Student: The target is a methyltransferase small domain-containing protein from Actinomycetota, possibly just one domain of it: MQRLYCLIMVSNAHYFEQDPSSDQVEGSVQLSLPDFSTTLRTSNNVFSWKRVDPGTKFLLLNAPIPDSQPKNILDLGCGYGPITAYLEHRFSTTKVWGIDVNNRAIELAKTNMQQENTVICKPDEVPDDVNFDLIYSNPPVRIGKHNLKKLLTTWLNRLNPLGSAHLVINKNLGADSIQKWLETEAWMTHRLKSVSGYRILEVKHRV

The starting design is a 69-residue minibinder: SEDILREVLTPEQYDGFMSVIIEMLSYPDIEPNYEVFRAMLKAEGVKATPEELAMMEREFLRILENERQ

The predicted pose of the binder on its target:
């Protein structure tokens, strides 16, 4: 099933008129928000390469914007960089970090960034003494709930005391379970908004 | 309850439908109605048969009703 789906996608690659001898199919997507629009380069090796993921769009349209200028912001699982692109635009003097484990995603995200103070890197390349005022994530729930909890534990512990994280998680992929688990781990959570199956969770240190 | 659109639509059609829904419900100056919904589907590039469109419209109305709660 999955191999047949991939073969169907490859058989349609001739439509793009790019290097046809390559396994790689290049693309682009438009990120359109009320106050920001950009075109992002993508490719068939990265998540949501044909359209900005609806969950990502939901997060960007609805997550609160802090009044004060953050020092460090993290895009956890940045992909080709749609969240990072928005963050560097909105917070042009802030150091914005986009991290991912997918090498192709990192390459694309680097080409998509406009600001010199934006860093796209692997997780282990973030210095140990860097902590974040703001974390945005559309996390990779496909890695399974156990691995997602480990990922969140690692990076939420990098929040500064007054920092916050904004996570978009689909209801069908365990948003309620993740929220409950976060609260048993002594995080303060708040459901900021829900549309259909999409949920935005705000996560903070407990006061 | 079961999301019938996921069973009937391609992943591409479904993601486009959800992108439109999210925009309509997130912009404060958009009045969500059928005419705006259809215009935004077309702008998003969603291709659908008349039957698929009718199903999307039914789900659109269900989503609006749930958001009022």
């Amino acid at each position: 099933m999955q191999r047949l789906y991939c073969l169907i996608m490859v058989s349609n690659a001739h439509y793009f008129e790019q290097d046809p001898s390559s396994d790689q199919v290049e693309g682009s997507v438009q990120l359109s928000l009320p106050d920001f629009s950009t075109t992002l380069r993508t490719s068939n090796n990265v998540f949501s390469w044909k359209r900005v993921d609806p969950g990502t769009k939901f997060l960007l349209l609805n997550a609160p914007i802090p009044d004060s200028q953050p020092k460090n912001i993290l895009d956890l699982g940045c992909g080709y960089g749609p969240i990072t692109a928005y963050l560097e635009h909105r917070f042009s003097t802030t150091k914005v970090w986009g991290i991912d484990v997918n090498n192709r995603a990192i390459e694309l995200a680097k080409t998509n960034m406009q600001q010199e103070n934006t860093v796209i890197c692997k997780p282990d390349e973030v210095p140990d003494d860097v902590n974040f005022d703001l974390i945005y994530s559309n996390p990779p729930v496909r890695i399974g709930k156990h691995n997602l909890k480990k990922l969140l534990t690692t990076w939420l512990n990098r929040l500064n005391p007054l920092g916050s994280a904004h996570l978009v998680i689909n209801k069908n992929l365990g948003a309620d379970s993740i929220q409950k688990w976060l609260e048993t781990e002594a995080w303060m959570t708040h459901r900021l908004k829900s549309v259909s199956g999409y949920r935005i969770l705000e996560v903070k240190h407990r006061v | 309850s079961e999301d019938i659109l996921r069973e009937v639509l391609t992943p591409e059609q479904y993601d486009g439908f959800m992108s439109v829904i999210i925009e309509m419900l997130s912009y404060p100056d958009i009045e969500p109605n059928y005419e705006v919904f259809r215009a935004m589907l077309k702008a998003e590039g969603v291709k659908a048969t008349p039957e698929e469109l009718a199903m999307m419209e039914r789900e659109f109305l269900r989503i609006l009703e749930n958001e009022r709660q």

How does it sit?

Tutor: All structures and binding outcomes here are computed, not measured. The binder lies mainly along its second helix. Ile22 nestles among target Pro54, Lys57, Phe58 and Tyr198, with Met18 also on Pro54 and Tyr198. Binder Ser19 and Glu23 hold target Lys57, while Glu12 and Glu44 pair with target Arg51.

Student: The first candidate is E12Y+S19W+E23D, replacing one partner of target Arg51 and both polar partners of Lys57. What is the impact on binding strength?

Tutor: Predicted strength falls sharply. No reliable pose emerges, so the loss of two salt bridges is only a plausible cause.

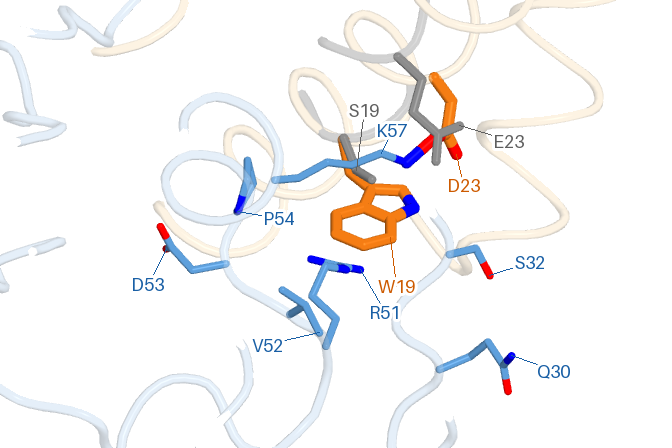
S19W and E23D near target Arg51, Pro54 and Lys57, with old side chains gray, new ones orange and target residues blue. Dashes in these pictures mark polar contacts in a single prediction; only those that persist from model to model count as bonds in the text.

Student: In R6E+P11E+I63V, Arg6 grazes target Asn170 and Asn172, Ile63 grazes Ser196, and Pro11 has no lasting contact. Would it lose grip?

Tutor: No, its predicted grip stays about the same, and the start is kept. The pose shifts, with binder Glu6 and Asp3 pairing with target Lys171 and Glu6 hydrogen-bonding to Asn172. These additions bring no evident benefit.

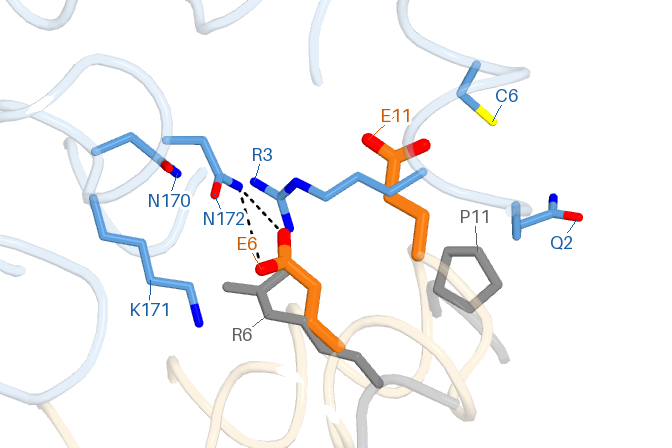
R6E and P11E, with target Asn170, Lys171 and Asn172.

Student: E12D+S19E alters a salt bridge to target Arg51 and the hydrogen bond to Lys57. Would it improve on the running best?

Tutor: No, a large setback is predicted, with no dependable pose. Adding acid near a target lysine is apparently not enough, though neither swap can be blamed alone.

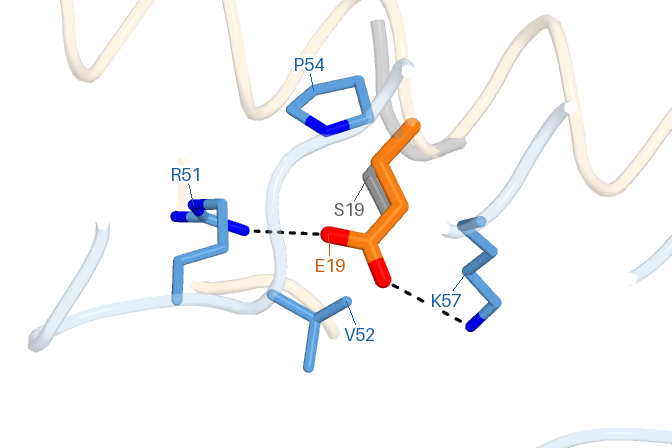
S19E beside target Arg51, Pro54 and Lys57.

Student: Binder Asp15 rests on target Pro54, and Ile21 brushes Val195. What does D15W+I21D do to the interaction?

Tutor: It loosens the modelled interaction greatly, leaving the placement uncertain. Tryptophan may fit poorly, or a charge replacing the nonpolar Ile21 may unsettle the binder's fold.

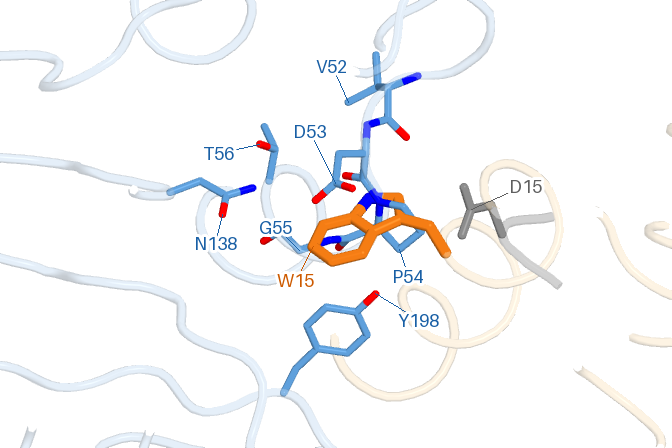
D15W laid onto the earlier design's pose, near target Asp53, Pro54 and Tyr198.

Student: D15N+E44I changes that same aspartate and Glu44, which lies against target Arg51 in a salt bridge. How does binding strength respond?

Tutor: It is predicted to drop steeply. There is no trustworthy pose to read, but isoleucine cannot pair with arginine's charge, which may contribute.

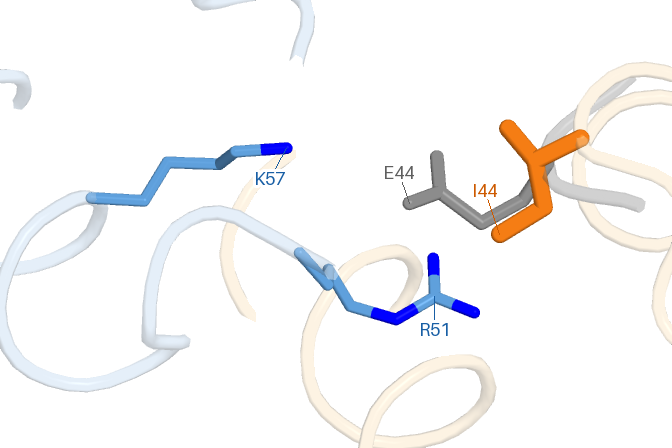
E44I laid onto the earlier design's pose, with target Arg51 and Lys57.

Student: E12D+S19W+L25V replaces partners of target Arg51, Lys57 and Val195, respectively. Would its grip slip?

Tutor: Yes, its predicted grip loosens. Asp12 only skims target Lys50 and Arg51, while Trp19 lies across Arg51, Val52 and Lys57. Val25 keeps target Val195 and adds a backbone hydrogen bond with Lys193. The new contacts perhaps fail to repay the lost polar ones.

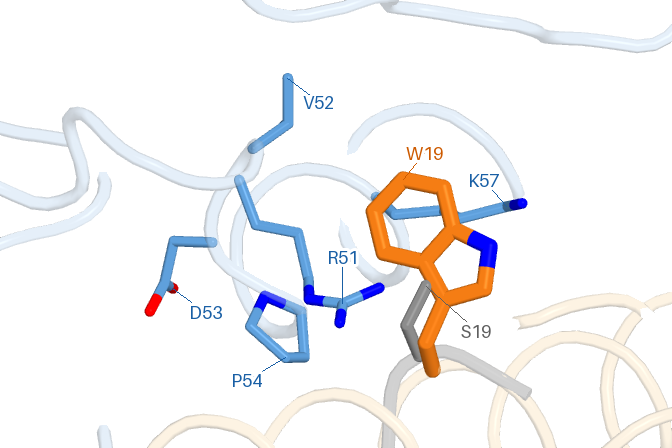
S19W with target Arg51, Val52 and Lys57.

Student: In L25I+E52Q, Leu25 leans on target Val195, while binder Glu52 has no stable partner there. Is this a step up from the running best?

Tutor: Yes, an improvement is predicted, and it becomes the running best. Ile25 still meets target Val195. Elsewhere, binder Glu2 and Ile63 gain contact with target Ser196, and Asp3 pairs with Lys171. Isoleucine's branching may seat the helix better, though the swaps are not separated.

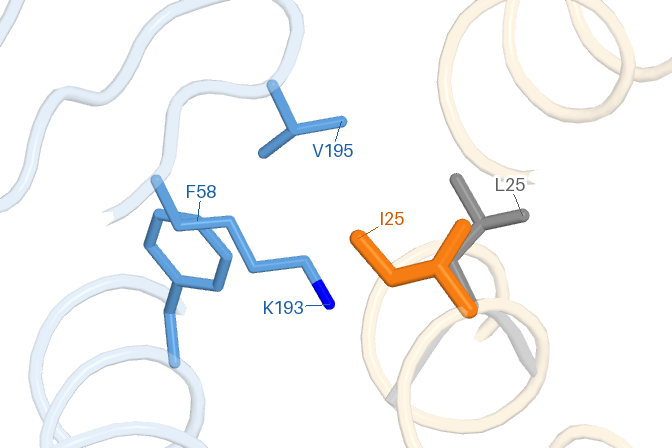
L25I among target Phe58, Lys193 and Val195.

Student: Binder Glu12 now only grazes target Arg51, and Tyr27, in a loop, touches Pro34. How does E12D+Y27V affect the interaction?

Tutor: It tightens the predicted interaction greatly, and both swaps carry forward. Asp12 forms a salt bridge with target Arg51, Glu44 adds a backbone hydrogen bond to that arginine, and Val27 keeps Pro34. Earlier candidates with E12D fared badly, so either its companions matter or the compact valine supplies much of the gain.

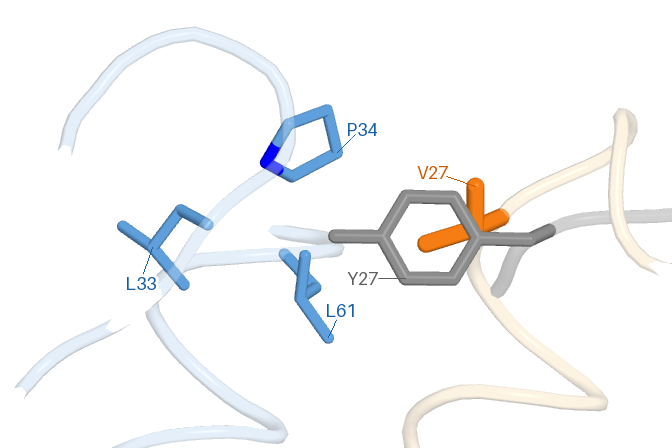
Y27V beside target Leu33, Pro34 and Leu61.

Student: Binder Glu2 now pairs with target Lys171 and hydrogen-bonds to Ser196 and the Gly197 backbone, while Asp15 remains on Pro54. What is the impact of E2F+D15W?

Tutor: Computed binding strength decreases. Trp15 spreads over target Phe47, Ser48 and Arg51 through Pro54, but Phe2 merely rests on Ser196, and Ile22 leaves Lys57. The broader contact probably cannot make up for those losses.

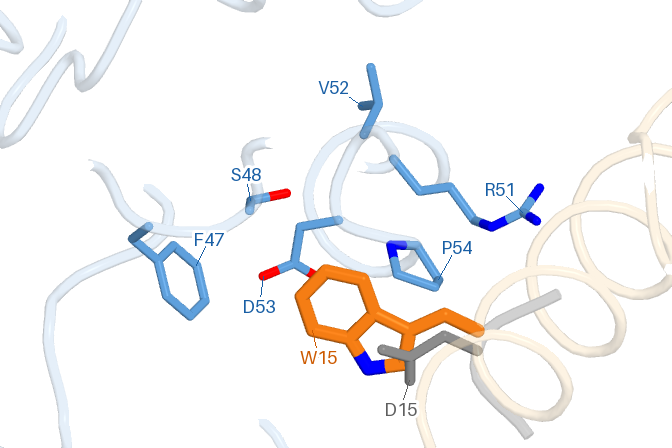
D15W with target Phe47, Ser48, Arg51 and Pro54.

Student: E2D+E67K shortens that glutamate and reverses the charge of Glu67, which skims target Lys193 through Val195. Would it lose its hold?

Tutor: No, the modelled hold is about the same, so the running best stays. Asp2 keeps only its packing against target Ser196, and Lys67 makes no lasting contact. Glu2's polar bonds therefore seem dispensable here.

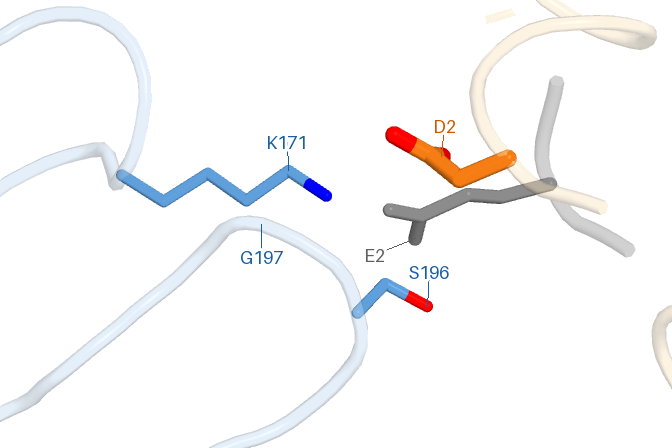
E2D near target Lys171, Ser196 and Gly197.

Student: Would D15L+I25Q, changing the residues on target Pro54 and Val195, give us a better hit?

Tutor: No, it is a predicted setback. Both contacts survive, and Gln25 adds a hydrogen bond to target Ser196. However, binder Met18 loses Ser196 and Ile22 loses Lys57, suggesting that the central helix sits less snugly.

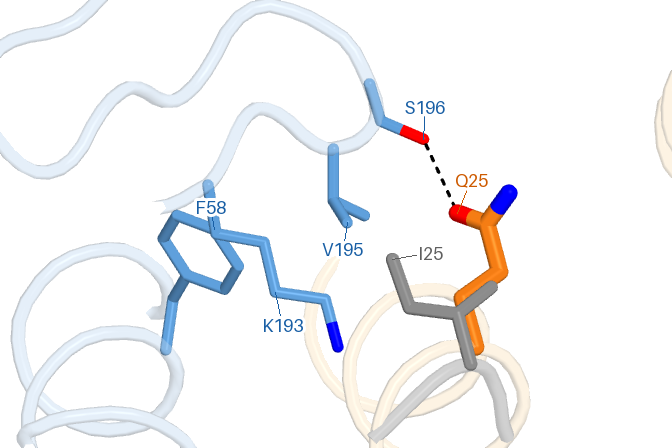
I25Q with target Phe58, Val195 and Ser196.

Student: Binder Ser19 hydrogen-bonds to target Lys57, and Glu44 clasps Arg51. What happens to the interaction with S19R+E44Q?

Tutor: It is predicted to loosen severely. Gln44 lets go of the target, and Arg19 brings positive charge close to target Arg51. Binder Asp15 and Met18 also come off Pro54. Repulsion combined with a missing salt bridge is a likely explanation.

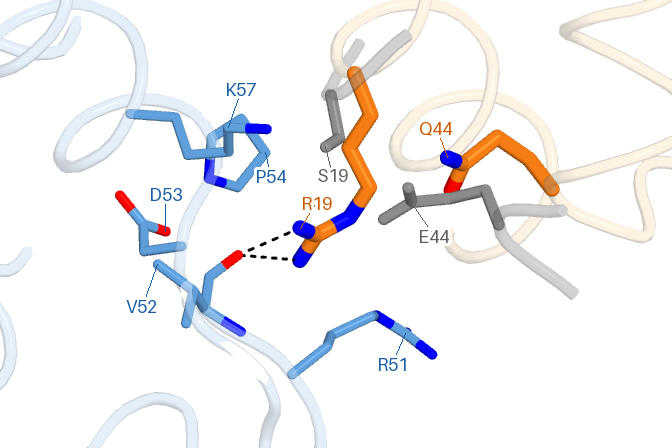
S19R and E44Q around target Arg51, Pro54 and Lys57.

Student: Binder Asp12 pairs with target Arg51, while Ser26 touches Leu61 and hydrogen-bonds to Asn62. How does D12E+S26E change binding strength?

Tutor: Expected strength decreases sharply. Glu12 hardly reaches target Arg51. Glu26 keeps serine's partners and adds target Phe58 and a salt bridge to Lys193, yet Glu23 stops packing against Lys57 and Ile25 leaves Val195. The longer side chain may displace its neighbours.

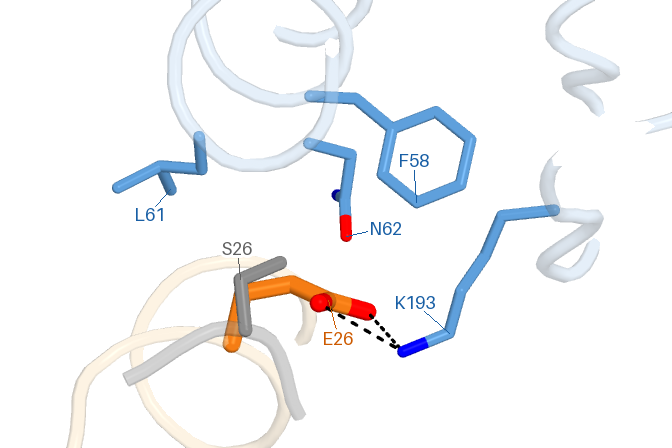
S26E among target Phe58, Leu61, Asn62 and Lys193.

Student: E2N+E44I replaces the acids paired with target Lys171 and Arg51. Would the grip weaken?

Tutor: Yes, the modelled grip loosens greatly, and the binder shifts. Asn2 hydrogen-bonds to target Ser196, Ile44 meets target Phe16, and Ile22 loses Lys57 and Tyr198. Glu44's pairing with Arg51 may help keep the binder aligned.

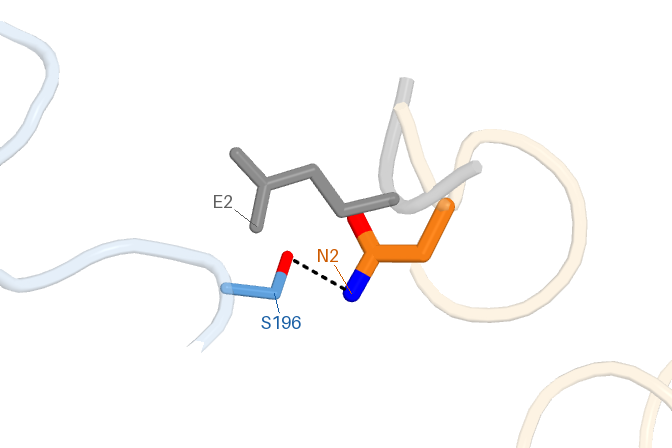
E2N near target Ser196, with the old binder laid onto the new pose.

Student: In P11E+D12E+S19I, Pro11 has no steady partner, Asp12 holds target Arg51, and Ser19 bonds to Lys57. Would it beat the running best?

Tutor: No, it is predicted to be a lateral change and is not kept. Glu12 only brushes target Arg51, but Ile19 fits against Pro54 and Lys57. Nonpolar packing may compensate for the polar contacts given up.

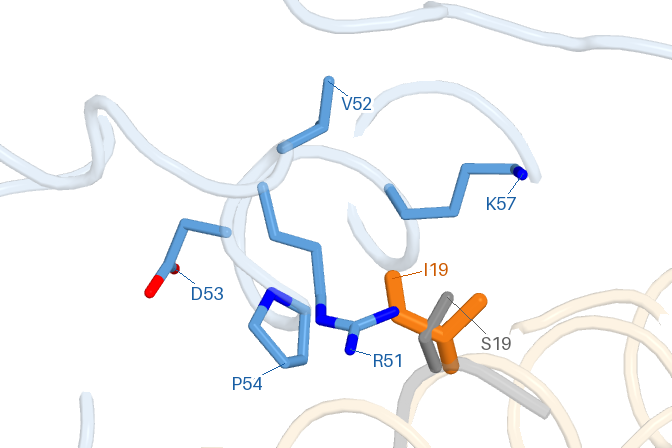
S19I beside target Pro54 and Lys57.

Student: R6K+Y34L+R58E changes binder residues with no persistent target contact. What does it do to the interaction?

Tutor: It tightens the predicted interaction and becomes the running best. Lys6 just reaches target Asn172, Leu34 and Glu58 stay off the interface, and Ile25 gains target Lys193. The contacts do not really explain the gain, which might arise within the binder's fold.

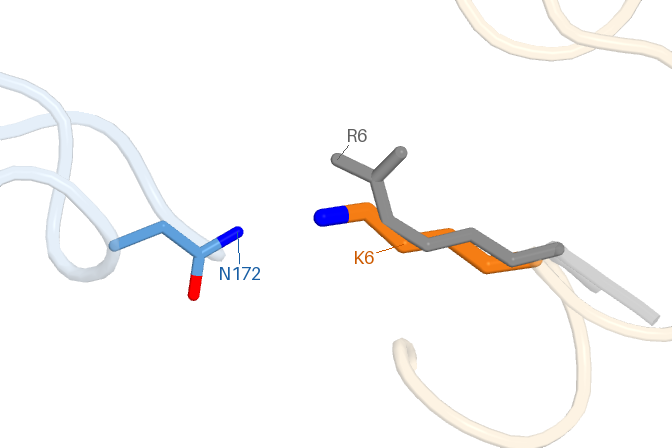
R6K near target Asn172.

Student: In E2K+I4F+I22A, Glu2 pairs with target Lys171, Ile4 has no regular contact, and Ile22 sits among Pro54, Lys57, Phe58 and Tyr198. What is the effect on binding strength?

Tutor: A large decrease is predicted. Ala22 retains only target Phe58, Lys2 grazes Ser196, and Phe4 finds no partner. Alanine probably leaves the central patch underfilled, though the charge reversal may also cost.

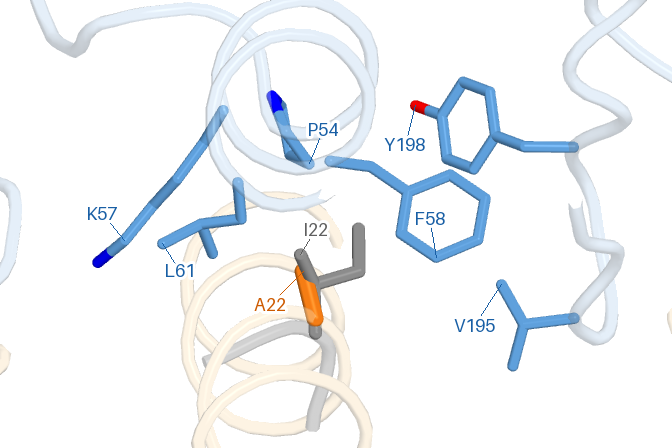
I22A among target Pro54, Lys57, Phe58 and Tyr198.

Student: I22A+E44Q changes that same isoleucine and the glutamate paired with target Arg51. Would this candidate lose grip?

Tutor: Yes, its computed grip is far looser. Ala22 again touches only target Phe58, and Gln44 hydrogen-bonds to Arg51 without a salt bridge. Lost packing and lost charge pairing could both contribute.

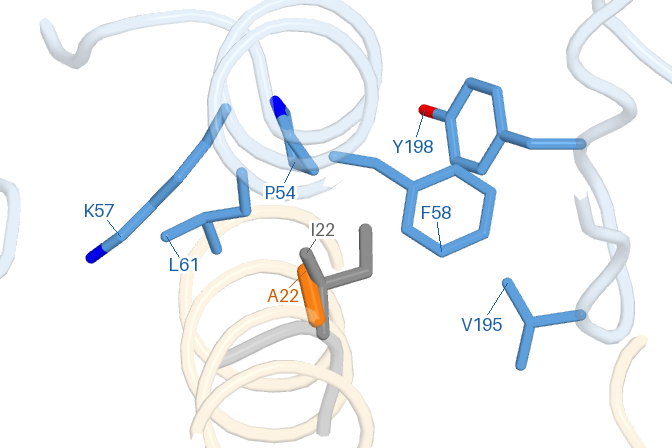
I22A with target Phe58, Leu61, Val195 and Tyr198.

Student: Which design is best overall?

Tutor: The one carrying R6K+E12D+L25I+Y27V+Y34L+E52Q+R58E, which has a confidently modelled interface and is predicted to bind far better than the start: SEDILKEVLTPDQYDGFMSVIIEMISVPDIEPNLEVFRAMLKAEGVKATPEQLAMMEEEFLRILENERQ

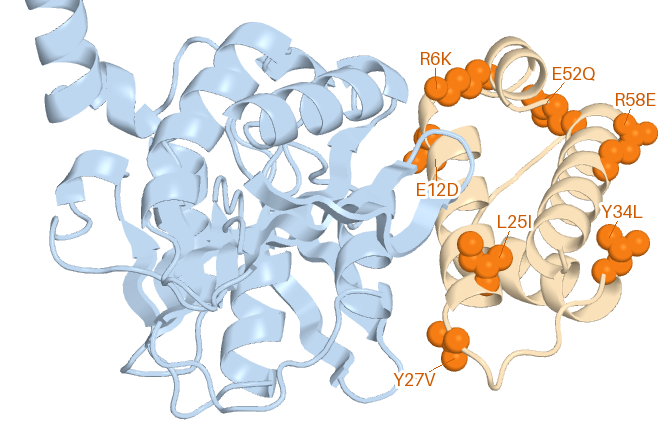
The final complex, with the target pale blue, the binder pale orange and side chains that differ from the start as orange spheres.

Student: What does this target want from a binder?

Tutor: Every candidate combines swaps, so preferences at single positions are inferences. The predictions favor a nonpolar centre: binder Ile22 and Met18 on the target patch around Pro54 and Tyr198, Ile25 on Val195 and Lys193, and a compact Val27 on Pro34 and Leu61.

Around that centre, they favor acids facing the target's positive charges, especially binder Glu44 at Arg51, joined there by Asp12, and Glu23 at Lys57. The outer salt bridges from Glu2 and Glu67 look more negotiable. Binder Asp15 and a small Ser26 seem worth keeping, while position 19 accommodates serine or isoleucine.

They disfavor candidates that shrink binder position 22, neutralize 44, lengthen 26 to glutamate, or put tryptophan or a charge at 19. Extra contacts tend not to help when the central helix gives up its own packing to make them.